The target was a bacterial DNA-packaging protein, possibly a single domain of it.

Target sequence: MTIEELYQAARIRVRKAVSDDLDADVRRVVNTAIADMKRIRIDDSWLSNPSDPLIVETILSYVKANYSIDTNAYPILSGIYDMNITKLKGDSRYFSVAPEPEQEEGGAPDDGMSDHIDSSGGEAGG

Starting minibinder sequence: SITLEEFIKAFLDFLKDNLPDLYDAFDSMFNAFRNESERDRAMFLYQLMFSPDMEDYAKQTLGDEDFDKFEEYRDILKKFVELVN

Here is the predicted structure of the unmutated complex.
Amino acid sequence: MTIEELYQAARIRVRKAVSDDLDADVRRVVNTAIADMKRIRIDDSWLSNPSDPLIVETILSYVKANYSIDTNAYPILSGIYDMNITKLKGDSRYFSVAPEPEQEEGGAPDDGMSDHIDSSGGEAGG
Amino acid sequence: SITLEEFIKAFLDFLKDNLPDLYDAFDSMFNAFRNESERDRAMFLYQLMFSPDMEDYAKQTLGDEDFDKFEEYRDILKKFVELVN
Repeated sequence: MTIEELYQAARIRVRKAVSDDLDADVRRVVNTAIADMKRIRIDDSWLSNPSDPLIVETILSYVKANYSIDTNAYPILSGIYDMNITKLKGDSRYFSVAPEPEQEEGGAPDDGMSDHIDSSGGEAGG
Repeated sequence: SITLEEFIKAFLDFLKDNLPDLYDAFDSMFNAFRNESERDRAMFLYQLMFSPDMEDYAKQTLGDEDFDKFEEYRDILKKFVELVN
């Protein structure tokens, strides 16, 4: 997913009324989670546009715990985040460059294939 | 007998009704570990449900009757963990 889609997913997980101030704060908290994961040496290629389920849910768990820090549930929520971090630290894949998706990175190379619809080709070709 | 997926669904419903502050975090954890083996998923859940922090939170938050239900969920999970080990 893109980083913008991650910010939106995090905002939904907070389960608070949407506002510009909440959106800005959620983005800051997501970026803090990513910085902390970089600090434990997770390779940046896993974090720039996160798609791995454990990476994504670790970030979302951090966000949820952050907005629950004043509750009696916080130790359990923090424990879930710590468990996810421990799982990441135990898997050497996350310390090396992530496999790159080769399908679509930039603009589509459509000029050769073109969105030009040849209206005569399909029916006549029979 | 009950499957792990049926147990997880029932426990999430219990959390939603009785320990709602935990619901999103547990749901998130189940999603994060959805591709793990059944054994590993059961062991992760066991570590959380049997932790001292979880027990203290449940005792502080639930009435006696609902705490007994929470204990029933822990007993079911313990039996499940014994079966997959």

All structures were modelled, and every effect on binding was predicted from those models rather than measured.

## Candidate 1

The binder mutations F33->Y + F44->E greatly reduced predicted binding relative to the starting design, which remained the reference. Both phenylalanines had rested against the target's M83, with F33 also reaching L54 and F44 reaching K87. The candidate could not be placed reliably on the target. A hydroxyl and a charge may have been costly near these nonpolar side chains.

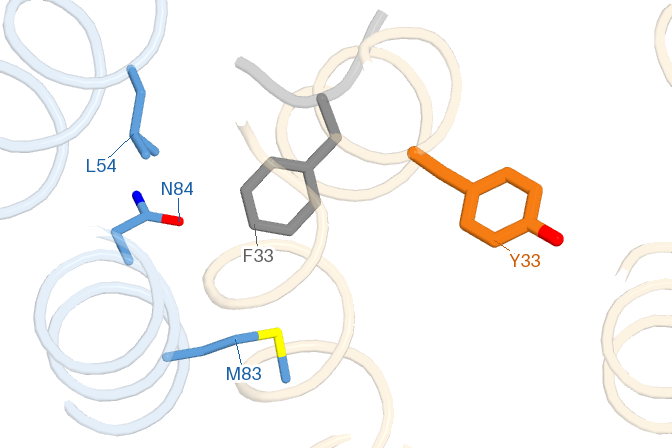
F33->Y is overlaid on the earlier pose near target L54, M83 and N84, with the old side chain gray, the new one orange and target residues blue. Dashes in these pictures mark polar contacts in a single prediction; the discussion ignores those that don't recur across predictions.

## Candidate 2

With A25->E + F80->L, predicted binding improved greatly, and this became the reference. The alanine had only grazed the target's L77 and I80. The glutamate formed a salt bridge with target R13 and lay against K64 and L77, although it approached the like charge of E57. Binder E36 and D40 gained salt bridges to target R93 and K87, respectively. Binder position 80 made no lasting contact in either form, so the added charge pairing was the more visible explanation, though neither mutation was tested alone.

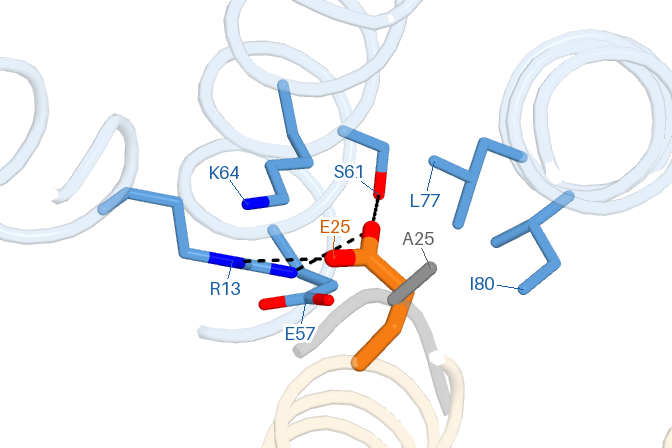
A25->E is shown with target R13, E57, K64 and L77.

## Candidate 3

E25->S + F26->T was computed to be unfavorable and was set aside. Serine traded the salt bridge to target R13 for a hydrogen bond and touched I80. Binder F26 had covered the target's I76 and I80, whereas threonine only brushed I80, probably leaving this hydrophobic patch poorly filled.

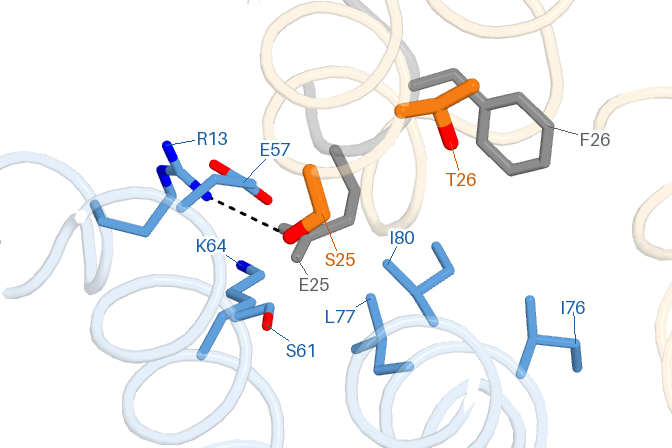
E25->S + F26->T is shown with target R13, I76 and I80.

## Candidate 4

Predicted binding fell sharply with D24->E + E25->V + D53->T + Y57->A, and the reference stood. Binder D24 and E25 had paired with target R15 and R13, while binder D53 had met target P75 and Y57 had spanned N72, A73 and I76. No dependable model of the complex emerged, so the loss could not be traced to one mutation.

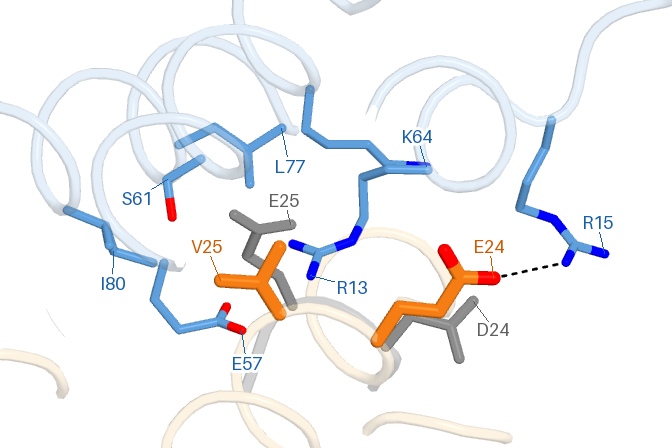
D24->E and E25->V are shown with target R13, R15 and K64.

## Candidate 5

S28->P + E36->N was predicted to be very harmful and was dropped. Proline still touched target R13 but lacked the serine's hydrogen bonds to R13 and E57, and it may have strained the binder's second helix. In the following loop, neutral asparagine gave up the glutamate's salt bridges to target K87 and R93.

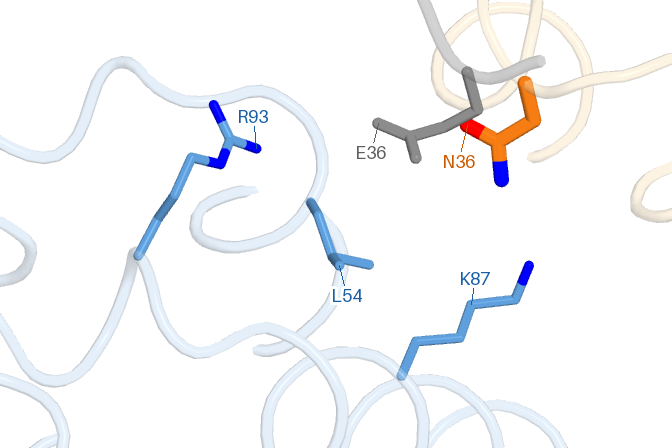
E36->N is shown with target L54, K87 and R93.

## Candidate 6

M29->H + A32->M + Q47->F + M54->Y reduced predicted binding greatly and was not kept. Histidine gained contact with target I80 and a hydrogen bond to N84, and methionine added target L54 to the alanine's partners, P53 and E57. The new aromatic rings retained the existing contacts with target M83 and I76. Binder F33 and E36, however, lost target L54, suggesting that the extra bulk displaced neighboring contacts.

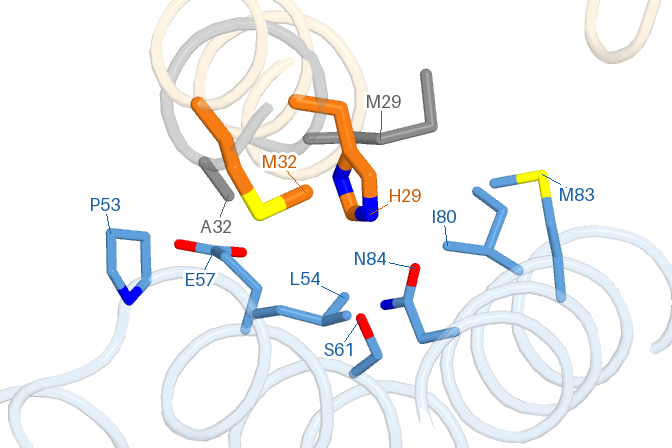
M29->H and A32->M are shown with target P53, L54, E57, I80 and N84.

## Candidate 7

E36->D + D40->E + F44->T + N85->Q was computed to be unfavorable, leaving the reference in place. The shorter D36 kept its salt bridge to target K87 but lost R93 and L54, while the longer E40 no longer paired with K87. Threonine still met target M83 but not N84, and binder position 85 stayed off the interface. Preserving charge had not preserved the pairings, presumably because reach also mattered.

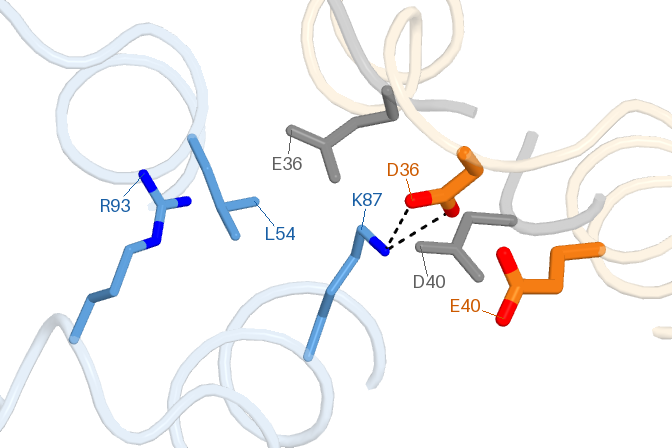
E36->D and D40->E are shown with target L54, K87 and R93.

## Candidate 8

A large reduction in predicted binding ruled out S28->N + Y57->Q. Asparagine lay against target R13 without the serine's hydrogen bonds. In the binder's fourth helix, glutamine retained target N72 and I76 but lost A73, and a flexible amide probably covered this surface less well than a flat ring.

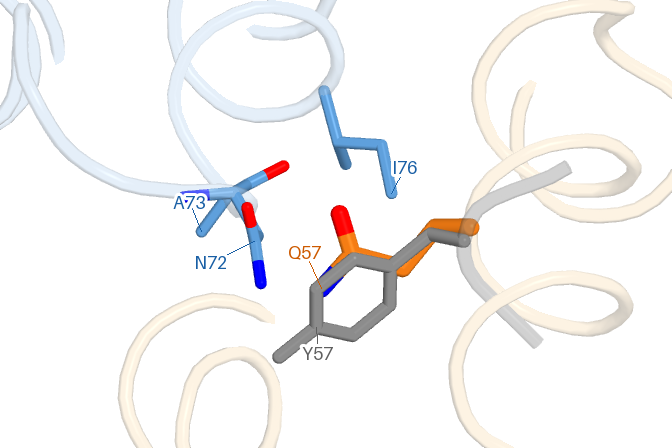
Y57->Q is shown with target N72, A73 and I76.

## Candidate 9

A32->L + M54->I was predicted to be harmful and was discarded. Isoleucine kept the methionine's contact with target I76. Leucine gained target L54, but binder F33 and E36 lost it, and binder S28 lost its hydrogen bond to target E57. As with the earlier methionine, a larger residue at position 32 seemed to compete with its neighbors.

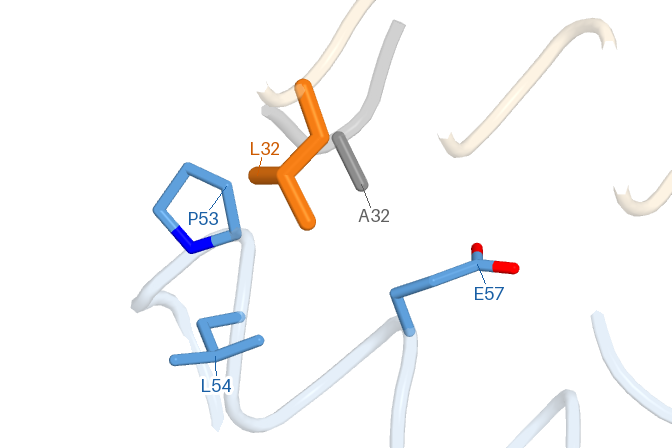
A32->L is shown with target P53, L54 and E57.

## Candidate 10

For R34->V + D53->V, predicted binding was greatly reduced, so the reference was retained. Valine in the binder's loop lost the arginine's contact with target P53, and the salt bridges from binder E36 to target R93 and binder D40 to target K87 disappeared. V53 reached target I76 as well as P75, but this added nonpolar contact apparently did not compensate.

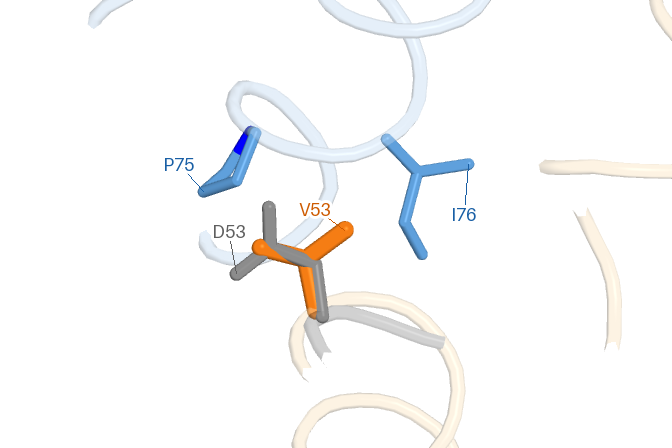
D53->V is shown with target P75 and I76.

## Candidate 11

E25->D + R34->L was computed to be unfavorable and was not adopted. Aspartate reproduced the glutamate's contacts, including the salt bridge to target R13. Leucine lost target P53, and binder E36 again lost target L54 and R93. The recurrence suggested that R34 helped position this loop.

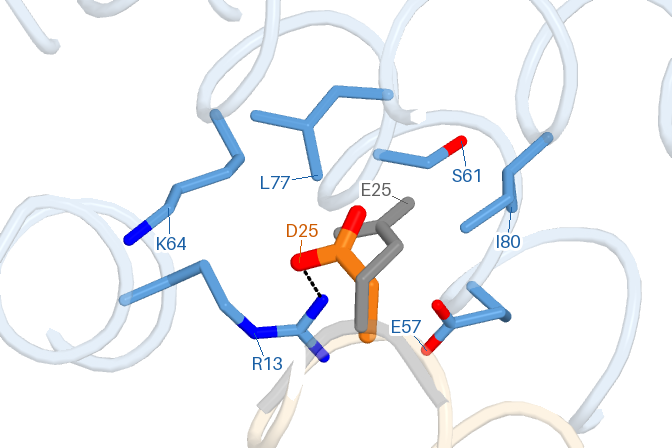
E25->D is shown with target R13, E57, K64 and L77, with the old binder overlaid on the new pose.

## Candidate 12

E25->S + S28->G + F33->M + Q47->R improved predicted binding and became the reference. Serine and glycine only skimmed target R13 and E57, giving up a salt bridge and hydrogen bonds but also relieving the like-charge approach to E57. Methionine kept target K87 but not L54, and arginine kept M83. Binder L22 and D24 gained contact with target L77 and R13, respectively, while binder E36 lost its bridge to target R93.

Smaller side chains may have let the second helix settle better, but the contacts did not clearly explain the gain. E25->S had also appeared in an unfavorable candidate, so its value could not be separated from that of its companions.

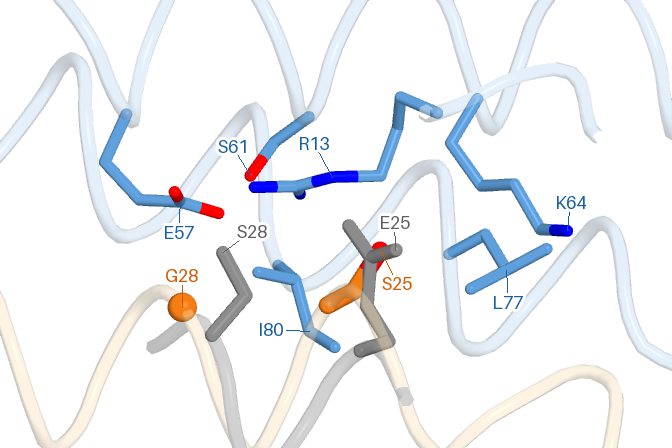
E25->S and S28->G are shown with target R13, E57, K64, L77 and I80.

## Candidate 13

D24->N + A32->S + R47->E + Q60->N was predicted to be very harmful, and the reference held. The complex could not be modelled with confidence. Neutralizing D24 removed the charge that had paired with target R15, while the other mutations disturbed residues that had met target P53 and E57, M83, and N72. Any of these could have contributed.

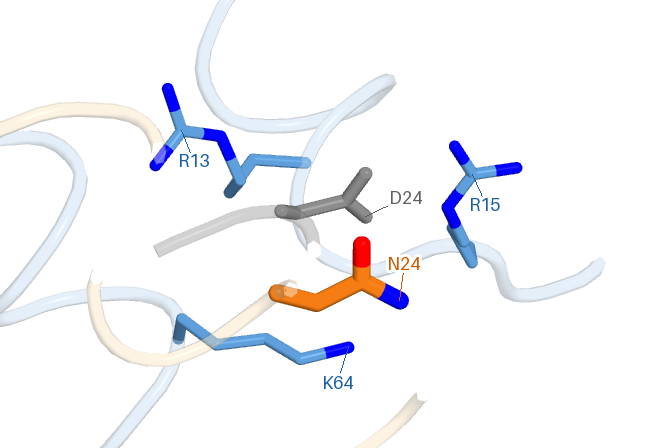
D24->N is overlaid on the earlier pose near target R13, R15 and K64.

## Candidate 14

Predicted binding dropped steeply with F26->Y + A32->G + R47->V + L48->F, which was rejected. Tyrosine retained target I80 but lost I76. Glycine exchanged the alanine's contacts for a backbone hydrogen bond with target L54. Valine still met target M83, and F48 added G79 to the leucine's I80 and M83. Binder L22 lost target L77, so the reshaped hydrophobic face may have fitted less well.

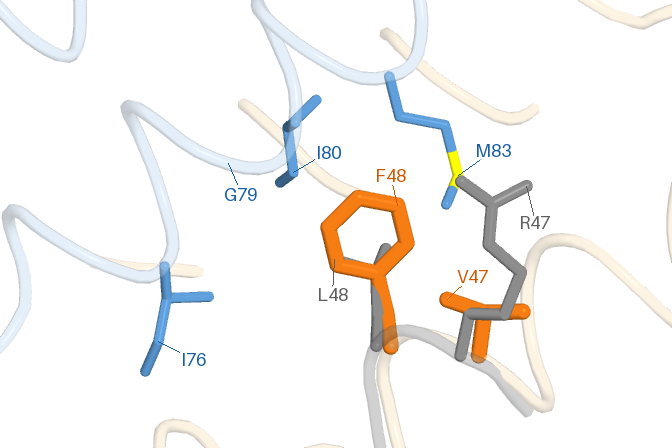
R47->V and L48->F are shown with target I76, G79, I80 and M83.

## Candidate 15

F26->Y + D53->T reduced predicted binding and was not carried forward. Threonine touched target P75 as aspartate had, while tyrosine again kept I80 and lost I76. The added hydroxyl may have suited this nonpolar patch poorly, although the loss of charge at binder position 53 could also have mattered.

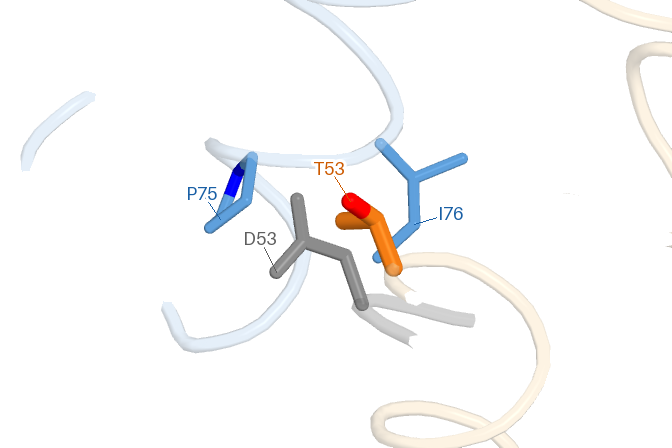
D53->T is shown with target P75 and I76.

## Candidate 16

D24->Q + D53->L was computed to be strongly unfavorable, and the reference stayed. Glutamine remained against target R13 and R15 and hydrogen-bonded to K64, but could not form the salt bridge to R15. Leucine simply retained target P75. The lost charge pair was the most visible cost.

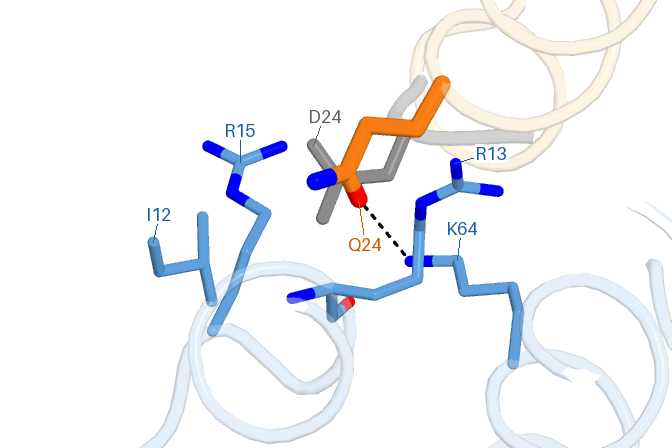
D24->Q is shown with target R13, R15 and K64.

## Candidate 17

With L22->V + F44->S, predicted binding improved, making this the reference. Valine preserved the leucine's contacts with target I76 and L77. Serine, in the binder's third helix, stayed against target M83 and hydrogen-bonded to K87. Binder S25 gained contact with target I80, and binder T61 a hydrogen bond to target N72. The smaller residues may have allowed a closer fit. Polarity alone was an unlikely explanation, since glutamate and threonine at position 44 had appeared in unfavorable combinations.

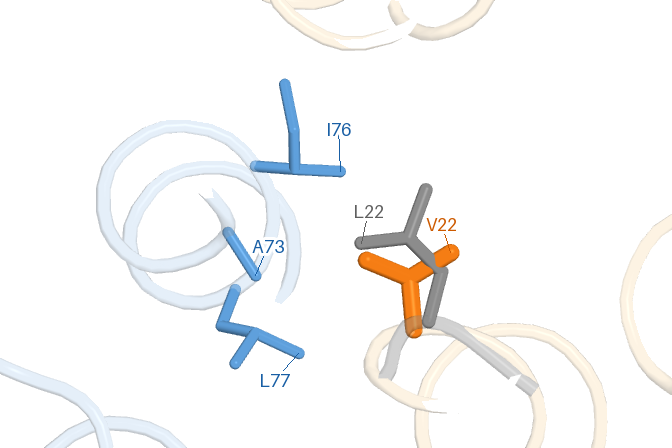
L22->V is shown with target A73, I76 and L77.

## Candidate 18

M54->R + Y57->N was predicted to be very harmful and was set aside. Arginine formed a salt bridge with target D82 and a hydrogen bond to the P75 backbone, while asparagine touched P75 in place of N72, A73 and I76. Both residues thus left target I76, and the new polar bonds apparently could not replace that hydrophobic cover.

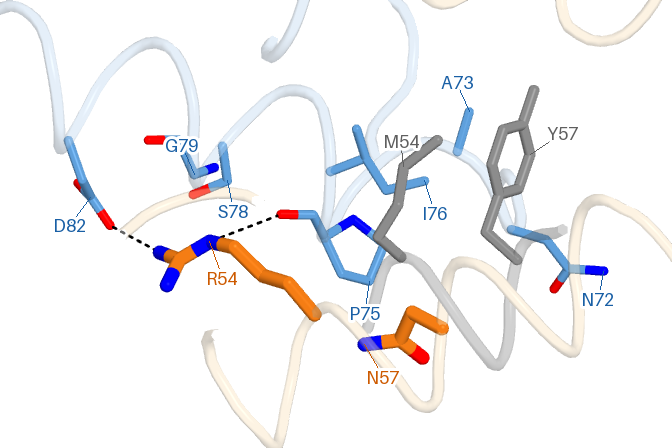
M54->R + Y57->N is shown with target N72, A73, P75, I76 and D82.

## Candidate 19

A32->L + Y57->F greatly reduced predicted binding, so the reference was kept. Both residues retained their predecessors' partners, yet binder S44 lost target M83 and K87. Bulk at position 32 may have shifted the binder, but the local contacts explained little, and a role for the tyrosine hydroxyl could not be excluded.

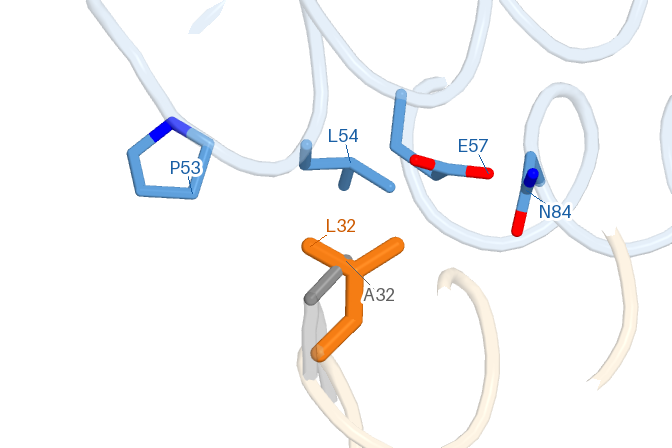
A32->L is shown with target P53, L54 and E57.

## The resulting design

Candidate 17 was the best overall, with a confidently modelled interface and much better predicted binding than the start. Its net mutations were L22->V + A25->S + S28->G + F33->M + F44->S + Q47->R + F80->L.

Final sequence: SITLEEFIKAFLDFLKDNLPDVYDSFDGMFNAMRNESERDRAMSLYRLMFSPDMEDYAKQTLGDEDFDKFEEYRDILKKLVELVN

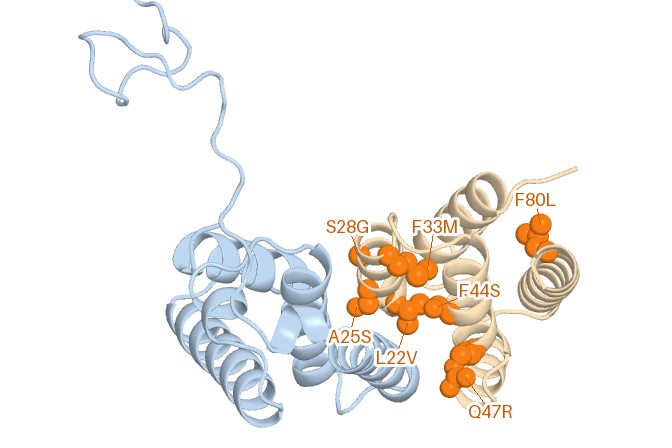
The final complex is shown with the target pale blue, the binder pale orange and side chains that differ from the start as orange spheres.

The predictions favored hydrophobic cover of the target's I76, L77, I80 and M83, supplied by binder V22, F26, M29, L48, M54 and Y57. Around that patch, they favored acidic residues at binder positions 24 and 36, paired with target R15 and K87, and hydrogen bonds from binder S44 and T61 to target K87 and N72. Alanine suited binder position 32, while small residues at 25 and 28 worked in combination with M33 and R47.

Because mutations always came in groups, these preferences remained inferences. The predictions argued against enlarging binder A32, neutralizing D24 or E36, replacing F26 or Y57, and exchanging D53 for an uncharged residue. Above all, they disfavored giving up the cover of target I76, even in return for new polar bonds.